Mutating a minibinder against the thiamine biosynthesis protein ThiS

Target, bacterial ThiS: MNNMNTAPQDTIQVNGHPVPLTEGLSVADAVADLTGRDITAAGRAADGRPLGIAVALDHAVVPRSRWSDTLLEANQTVEIVTAVQGG

Starting minibinder: SNLTVEEIKERLLKAMSPYISPKEAEELLINDIEELKKEGKSIKEILEYLKIKAEAILALLEKLKDKNPSVIPAIEAMKKAIKAIEEMMKEQ

Predicted complex (target, then binder):
């Protein structure tokens, strides 16, 4: 029985879903968590086809060079979009 | 058939420059080119990746524009970048 108003853990939103926030979590960590659960860890299909990844934090794009230096804070919204070549 | 990494960078900067700064263009898209080159990717593979990346960025920006209209110049930049990439792919 989960009550979303009683959890002591801070959260962020990732693609519209609440995710627990751990201290020191970065945008890079959020991307790695998403891609490790759904696609290969390097952001590529298993056969090496390219995978495009774009990220926004609170409705502003975060370029790849800033992913590891951008720490997440409670109640922020992360949007992650992936694209692949068809086939 | 004589397209180089430096020419790809130059044509992308030119396409995006009316809309976003060189620094923003580099951070969003162009800086990935050197990483791909270091991974041993061919020019064809670099262009395919850049198109897919620009399409992901464009899709993200389109989702953001209602709440953040300041992204509209970047939308135009990505559309121009995609067009430039498609033209370079034809020249292969």
């Amino acid at each position: 029985m989960n009550n979303m108003n009683t959890a002591p853990q801070d959260t962020i939103q990732v693609n519209g879903h609440p995710v627990p926030l751990t201290e020191g979590l970065s945008v890079a960590d959020a991307v790695a968590d998403l891609t490790g659960r759904d696609i290969t860890a390097a952001g590529r299909a298993a056969d090496g086809r390219p995978l495009g990844i774009a990220v926004a934090l609170d409705h502003a794009v975060v370029p790849r060079s800033r992913w590891s230096d951008t720490l997440l804070e409670a109640n922020q919204t992360v949007e992650i979009v992936t694209a692949v070549q068809g086939g | 058939s004589n397209l180089t990494v430096e020419e790809i960078k130059e044509r992308l900067l030119k396409a995006m420059s009316p809309y976003i700064s060189p620094k923003e263009a580099e951070e969003l898209l162009i800086n990935d080119i050197e990483e791909l080159k270091k991974e041993g990717k061919s020019i064809k593979e670099i262009l395919e990746y850049l198109k897919i990346k620009a399409e992901a960025i464009l899709a993200l920006l389109e989702k953001l524009k209602d709440k953040n209209p300041s992204v509209i110049p970047a939308i135009e930049a990505m559309k121009k970048a995609i067009k430039a990439i498609e033209e370079m792919m034809k020249e292969q």

All structures and binding changes described here are computed predictions, not laboratory measurements.

The first step is L36F+A56R. Benchmarked against the starting design, the initial reference, it ranks far lower for predicted binding. Binder A56, on helix 3, lies against target G52 and A83, while L36 has no regular partner. The variant cannot be placed reliably. Arginine may be too large for the alanine's spot, though L36F could contribute.

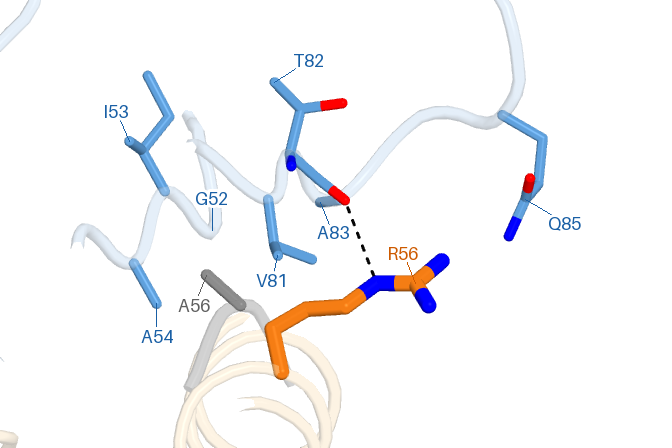
A56R beside target G52, I53, A54 and A83, with the old side chain gray, the new one orange and target residues blue. These views use one predicted model apiece and draw its polar contacts as dashes; the text follows the consensus of the predictions, so the two can differ.

Against the reference, the next variant, E35R+A59L+L61Y, loses heavily on predicted affinity. Binder E35, on helix 2, forms a salt bridge with target R64, while A59 and L61 only graze target V81 and V61. No dependable pose emerges. Setting arginine opposite arginine is a plausible cause, but the two enlarged side chains are also suspects.

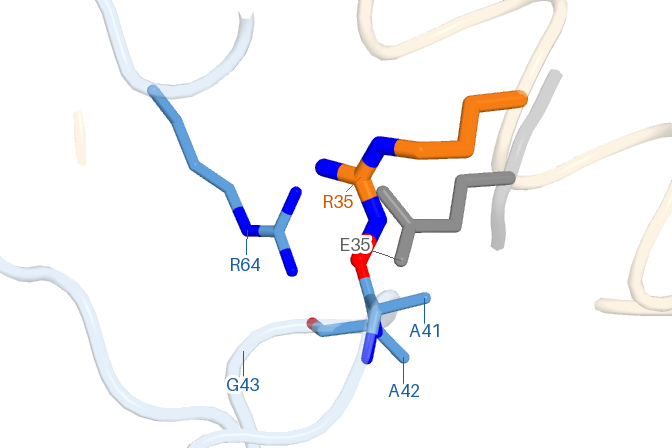
E35R with target A41, A42, G43 and R64.

With A56M+V71H, the binder is predicted to rank far below the reference. Its M56 reaches target V81 and T82 as well as G52 and A83, and H71 adds a hydrogen bond to the backbone of target H59. Yet binder L28, I52 and I57 lose their packing on target V61, A83 and A54, respectively. A larger residue at 56 may prop the surfaces apart.

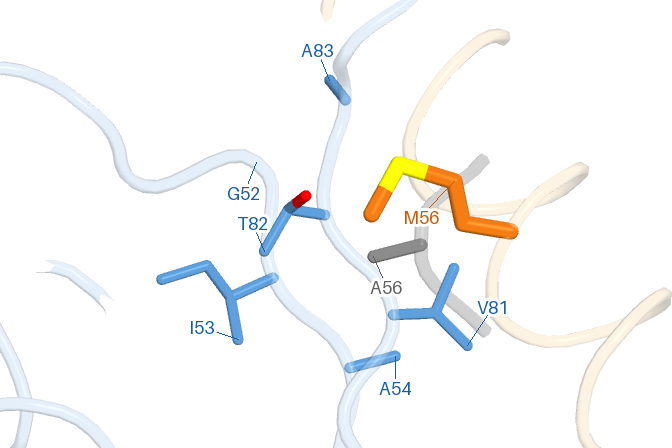
A56M with target G52, V81, T82 and A83.

Predicted binding goes down sharply with E39W+L64H. Binder residue 39 trades its salt bridge to target R44 for packing on G48, R49 and P50. Binder H64 hydrogen-bonds to target H59 and E79 but gives up the leucine's contact with target A56, and the pose shifts. The new interactions apparently do not repay the lost charge pair and nonpolar packing.

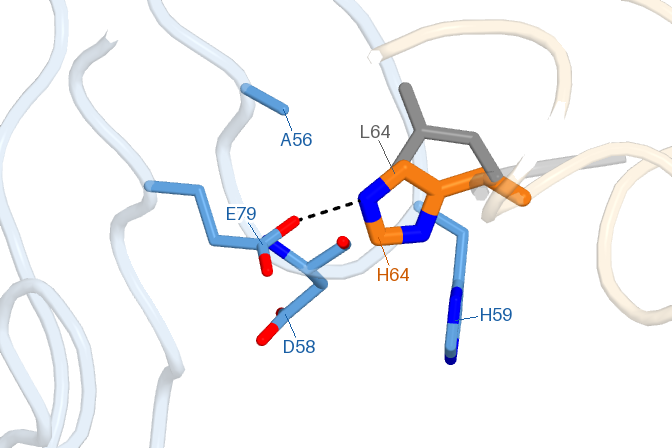
L64H with target A56, D58, H59 and E79, the old binder laid onto the new pose.

The predicted effect of Y49W+L60Y is that binding gets much weaker. In the reference, binder Y49 rests on target P50, and L60 nestles against the target strand residues A54, V55, A56, E79 and V81. The variant has no trustworthy pose. Tyrosine probably overfills the leucine's site, although the tryptophan may share responsibility.

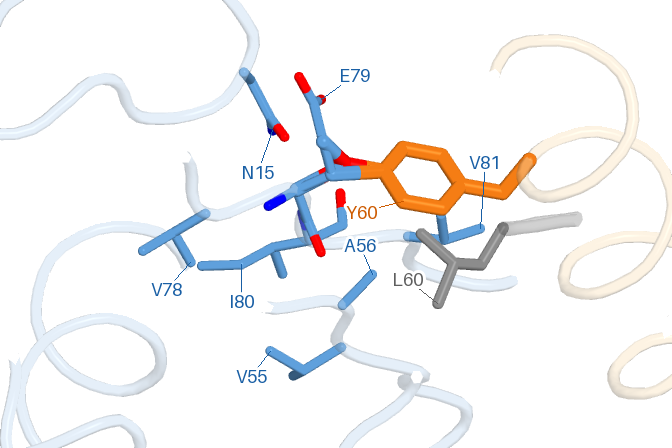
L60Y with target V55, A56, E79 and V81.

For L64D+V71Q, predicted affinity shows a steep decline from the reference. Binder D64 hydrogen-bonds to target H59, but loses target A56 and brings a negative charge close to target E79. Binder Q71 only brushes target H59 and V61. Repulsion at a formerly nonpolar contact is a reasonable explanation.

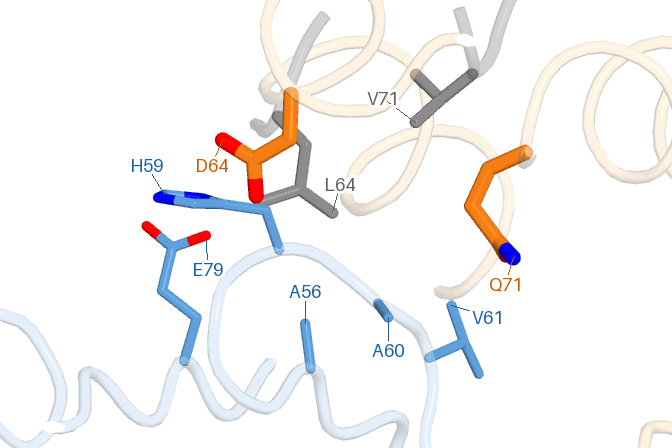
L64D+V71Q with target A56, H59, A60, V61 and E79.

Benchmarked against the reference, Y19I+I20V+A59E ranks higher for predicted binding. Binder E59 packs on target V81, which alanine hardly reached, while loop residues 19 and 20 still lack steady partners. Binder D32, E35 and L36 gain contact with target A41, and E39 loses its bridge to target R44. Fuller coverage of the valine may help, but no mutation is isolated. This variant becomes the reference.

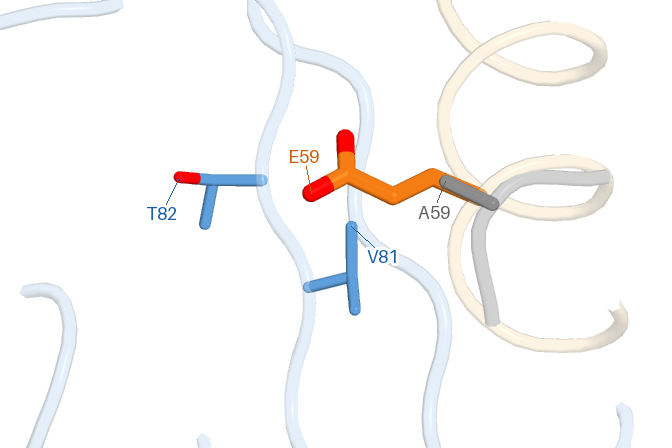
A59E with target V81 and T82.

Against this reference, I52V+K63A loses badly on predicted affinity. Binder I52 had touched target P50, L51, A83, V84 and Q85, and K63 had paired with target E79 while lying on V81. With both shortened, the complex cannot be modelled with confidence, suggesting that at least one needs its reach.

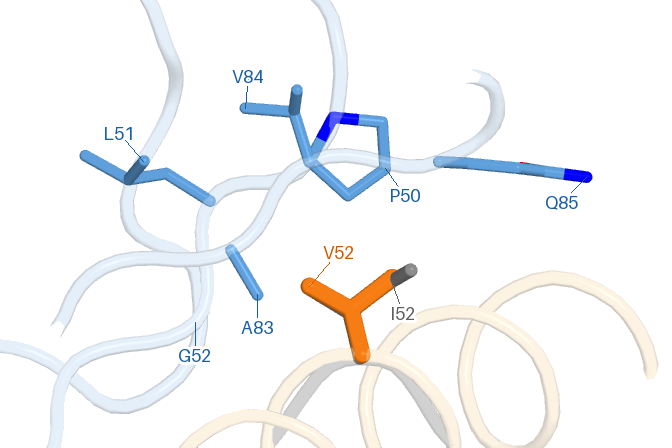
I52V with target P50, L51, A83, V84 and Q85, the variant laid onto the earlier design's pose.

With E24D+K53E, the binder is predicted to rank above the reference. Its K53 had placed a positive charge near target R64. E53 instead forms a salt bridge with that arginine, which binder E35 relinquishes, and hydrogen-bonds to the backbone of target L51 and G52. Binder E39 regains target R44. Since residue 24 has no steady contact before or after, the charge reversal is the likelier cause. Both mutations enter the reference.

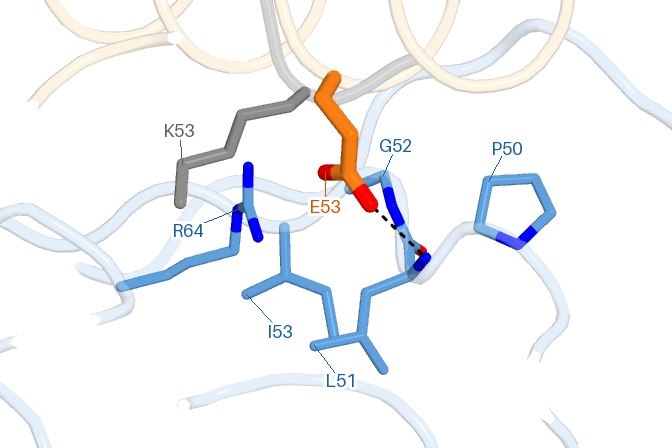
K53E with target P50, L51, G52, I53 and R64.

With E27G+E53D, predicted binding falls a long way. Binder G27 forfeits the salt bridge to target R66 and most of the contact with P63; glycine also tends to destabilize helices. Binder D53 keeps the bridge to target R64 and the hydrogen bond to G52, but no longer reaches L51. Length may therefore matter alongside charge, though the glycine could account for the drop.

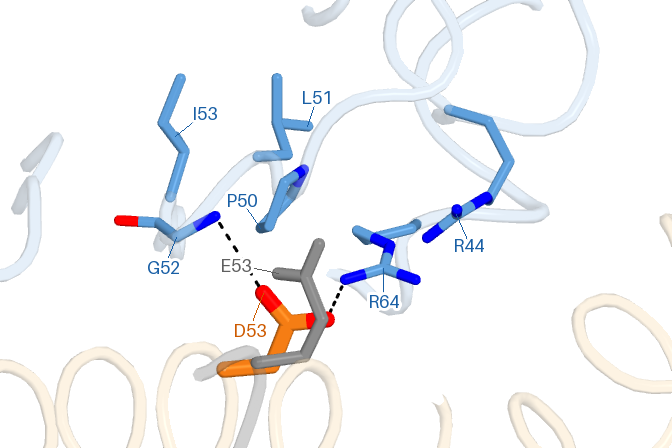
E53D with target R44, L51, G52 and R64.

The predicted effect of L60I+L64S is that binding gets neither stronger nor weaker. Binder I60 covers much the same strand surface as leucine. Binder S64 loses target A56 but stays on H59, where binder N68 now packs too. Losing that alanine contact thus seems affordable when the replacement is small and neutral. The reference is unchanged.

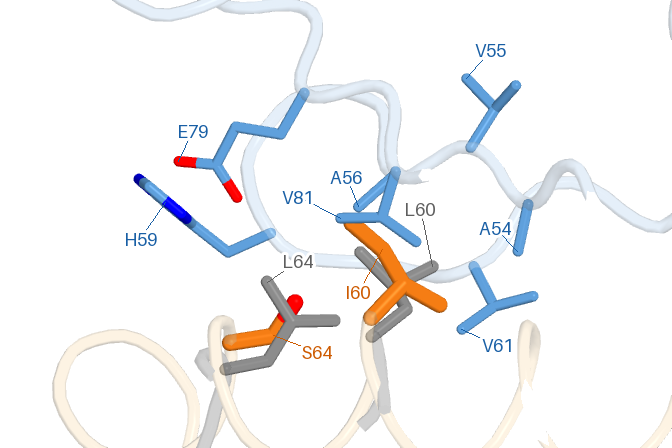
L60I+L64S with target A54, V55, A56, H59, E79 and V81.

For P22K+M78L, predicted affinity improves on the reference. Neither binder position, on helices 2 and 4, holds a steady target contact before or after. Elsewhere, binder I19 and V20 settle on target V61, and V20 also on P63, while binder E27, K41 and L61 each give up a contact. The benefit is presumably indirect, perhaps through repositioning of the loop. This variant is the new reference.

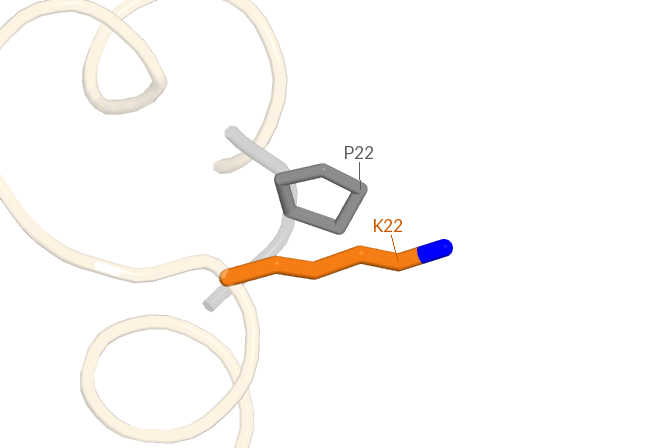
P22K, the old binder laid onto the new pose, with no target residue close enough to draw.

Benchmarked against it, E35T+L36Y ranks lower for predicted binding. Binder T35 packs on target R44 as glutamate did, and Y36 presses on that arginine where leucine only skimmed it. However, binder I19 and V20 leave target V61 and P63. That loss, or the removal of an acid beside the arginine, may outweigh the added packing.

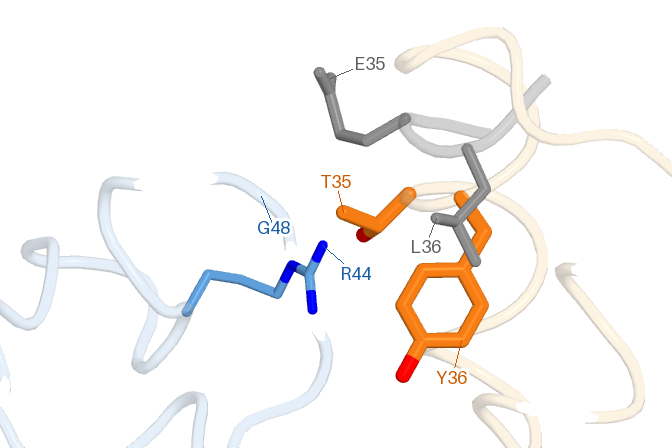
E35T+L36Y with target R44 and G48.

Against the reference, D24N+L28M+E59R loses on predicted affinity. Binder D24 by now packs on target P63 and forms a salt bridge with R66; neutral asparagine does neither. Binder M28 hardly meets target R64, on which leucine packed, while R59 stays on target V81. The contacts of binder I19 and V20 disappear again. The missing charge pair is a plausible contributor.

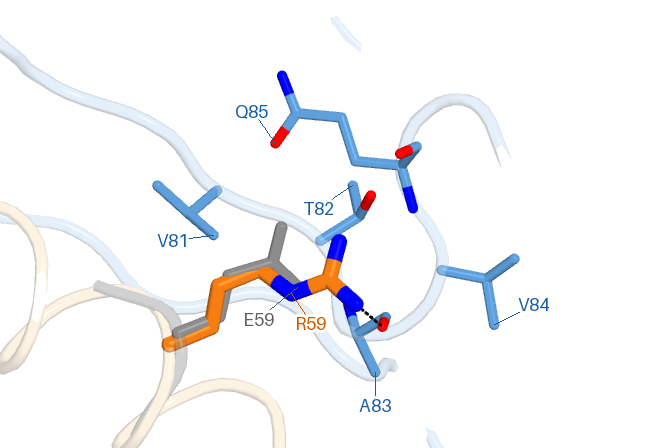
E59R with target V81, T82, A83, V84 and Q85.

With D24L+E39N+L64H, the binder is predicted to rank far below the reference. Its salt bridges to target R66 and R44, from positions 24 and 39, both vanish, as does the packing of I19 and V20. Binder H64 keeps target A56 this time and hydrogen-bonds to H59, which seemingly cannot compensate for removing two acids.

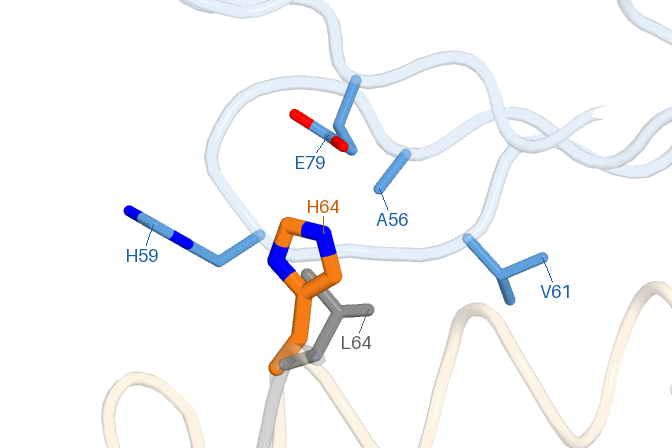
L64H with target A56, H59, V61 and E79.

With L28M+E59I, predicted binding stays about level. Binder M28 packs on target P63 as well as R64, and I59 extends from target V81 to A83. The extra packing brings no clear gain, so the reference stands. The tie suggests that position 59 need not be acidic, and that L28M alone does not explain the earlier decline.

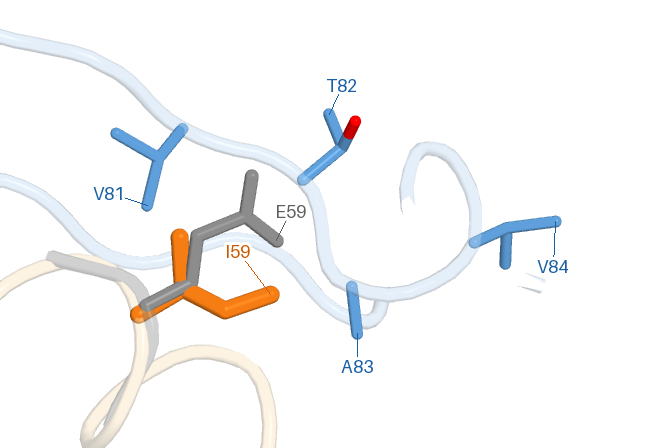
E59I with target V81, T82, A83 and V84.

The best design overall carries Y19I+I20V+P22K+E24D+K53E+A59E+M78L. It has a confidently modelled interface and is predicted to bind far better than the start.

Final sequence: SNLTVEEIKERLLKAMSPIVSKKDAEELLINDIEELKKEGKSIKEILEYLKIEAEAILELLEKLKDKNPSVIPAIEALKKAIKAIEEMMKEQ

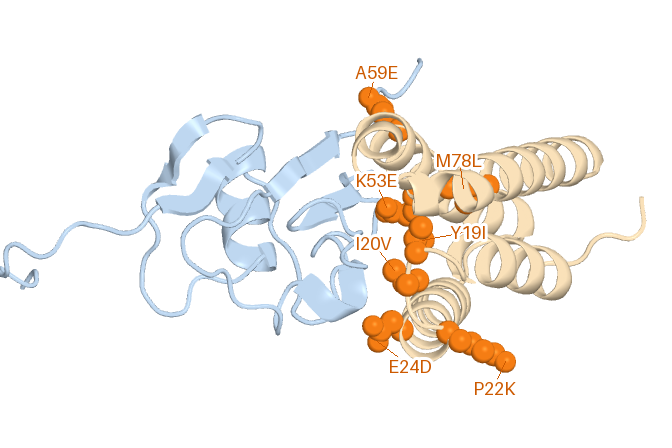
The whole final complex, with the target pale blue, the binder pale orange and side chains that differ from the start as orange spheres.

The predictions favor a binder whose helix 3 fits closely along the target's strands. That means alanine at binder 56 against target G52, leucine or isoleucine at 60 over target A54 to A56 and V81, and leucine or a small neutral residue at 64 beside target H59. Binder I52 on target P50 and K63 on target V81 are best retained, while position 59 accepts glutamate or isoleucine. Aliphatic residues at binder 19 and 20 cover target V61 and P63.

Around this core, the predictions favor acids facing the target's arginines: binder E53 for R64, D24 for R66, E39 for R44, and D32 for both R44 and R64. They disfavor removing these acids, placing positive charge near R64, adding bulk at binder 56, an aromatic ring at 60, and histidine or aspartate at 64. Because every step combines mutations, these preferences remain inferences.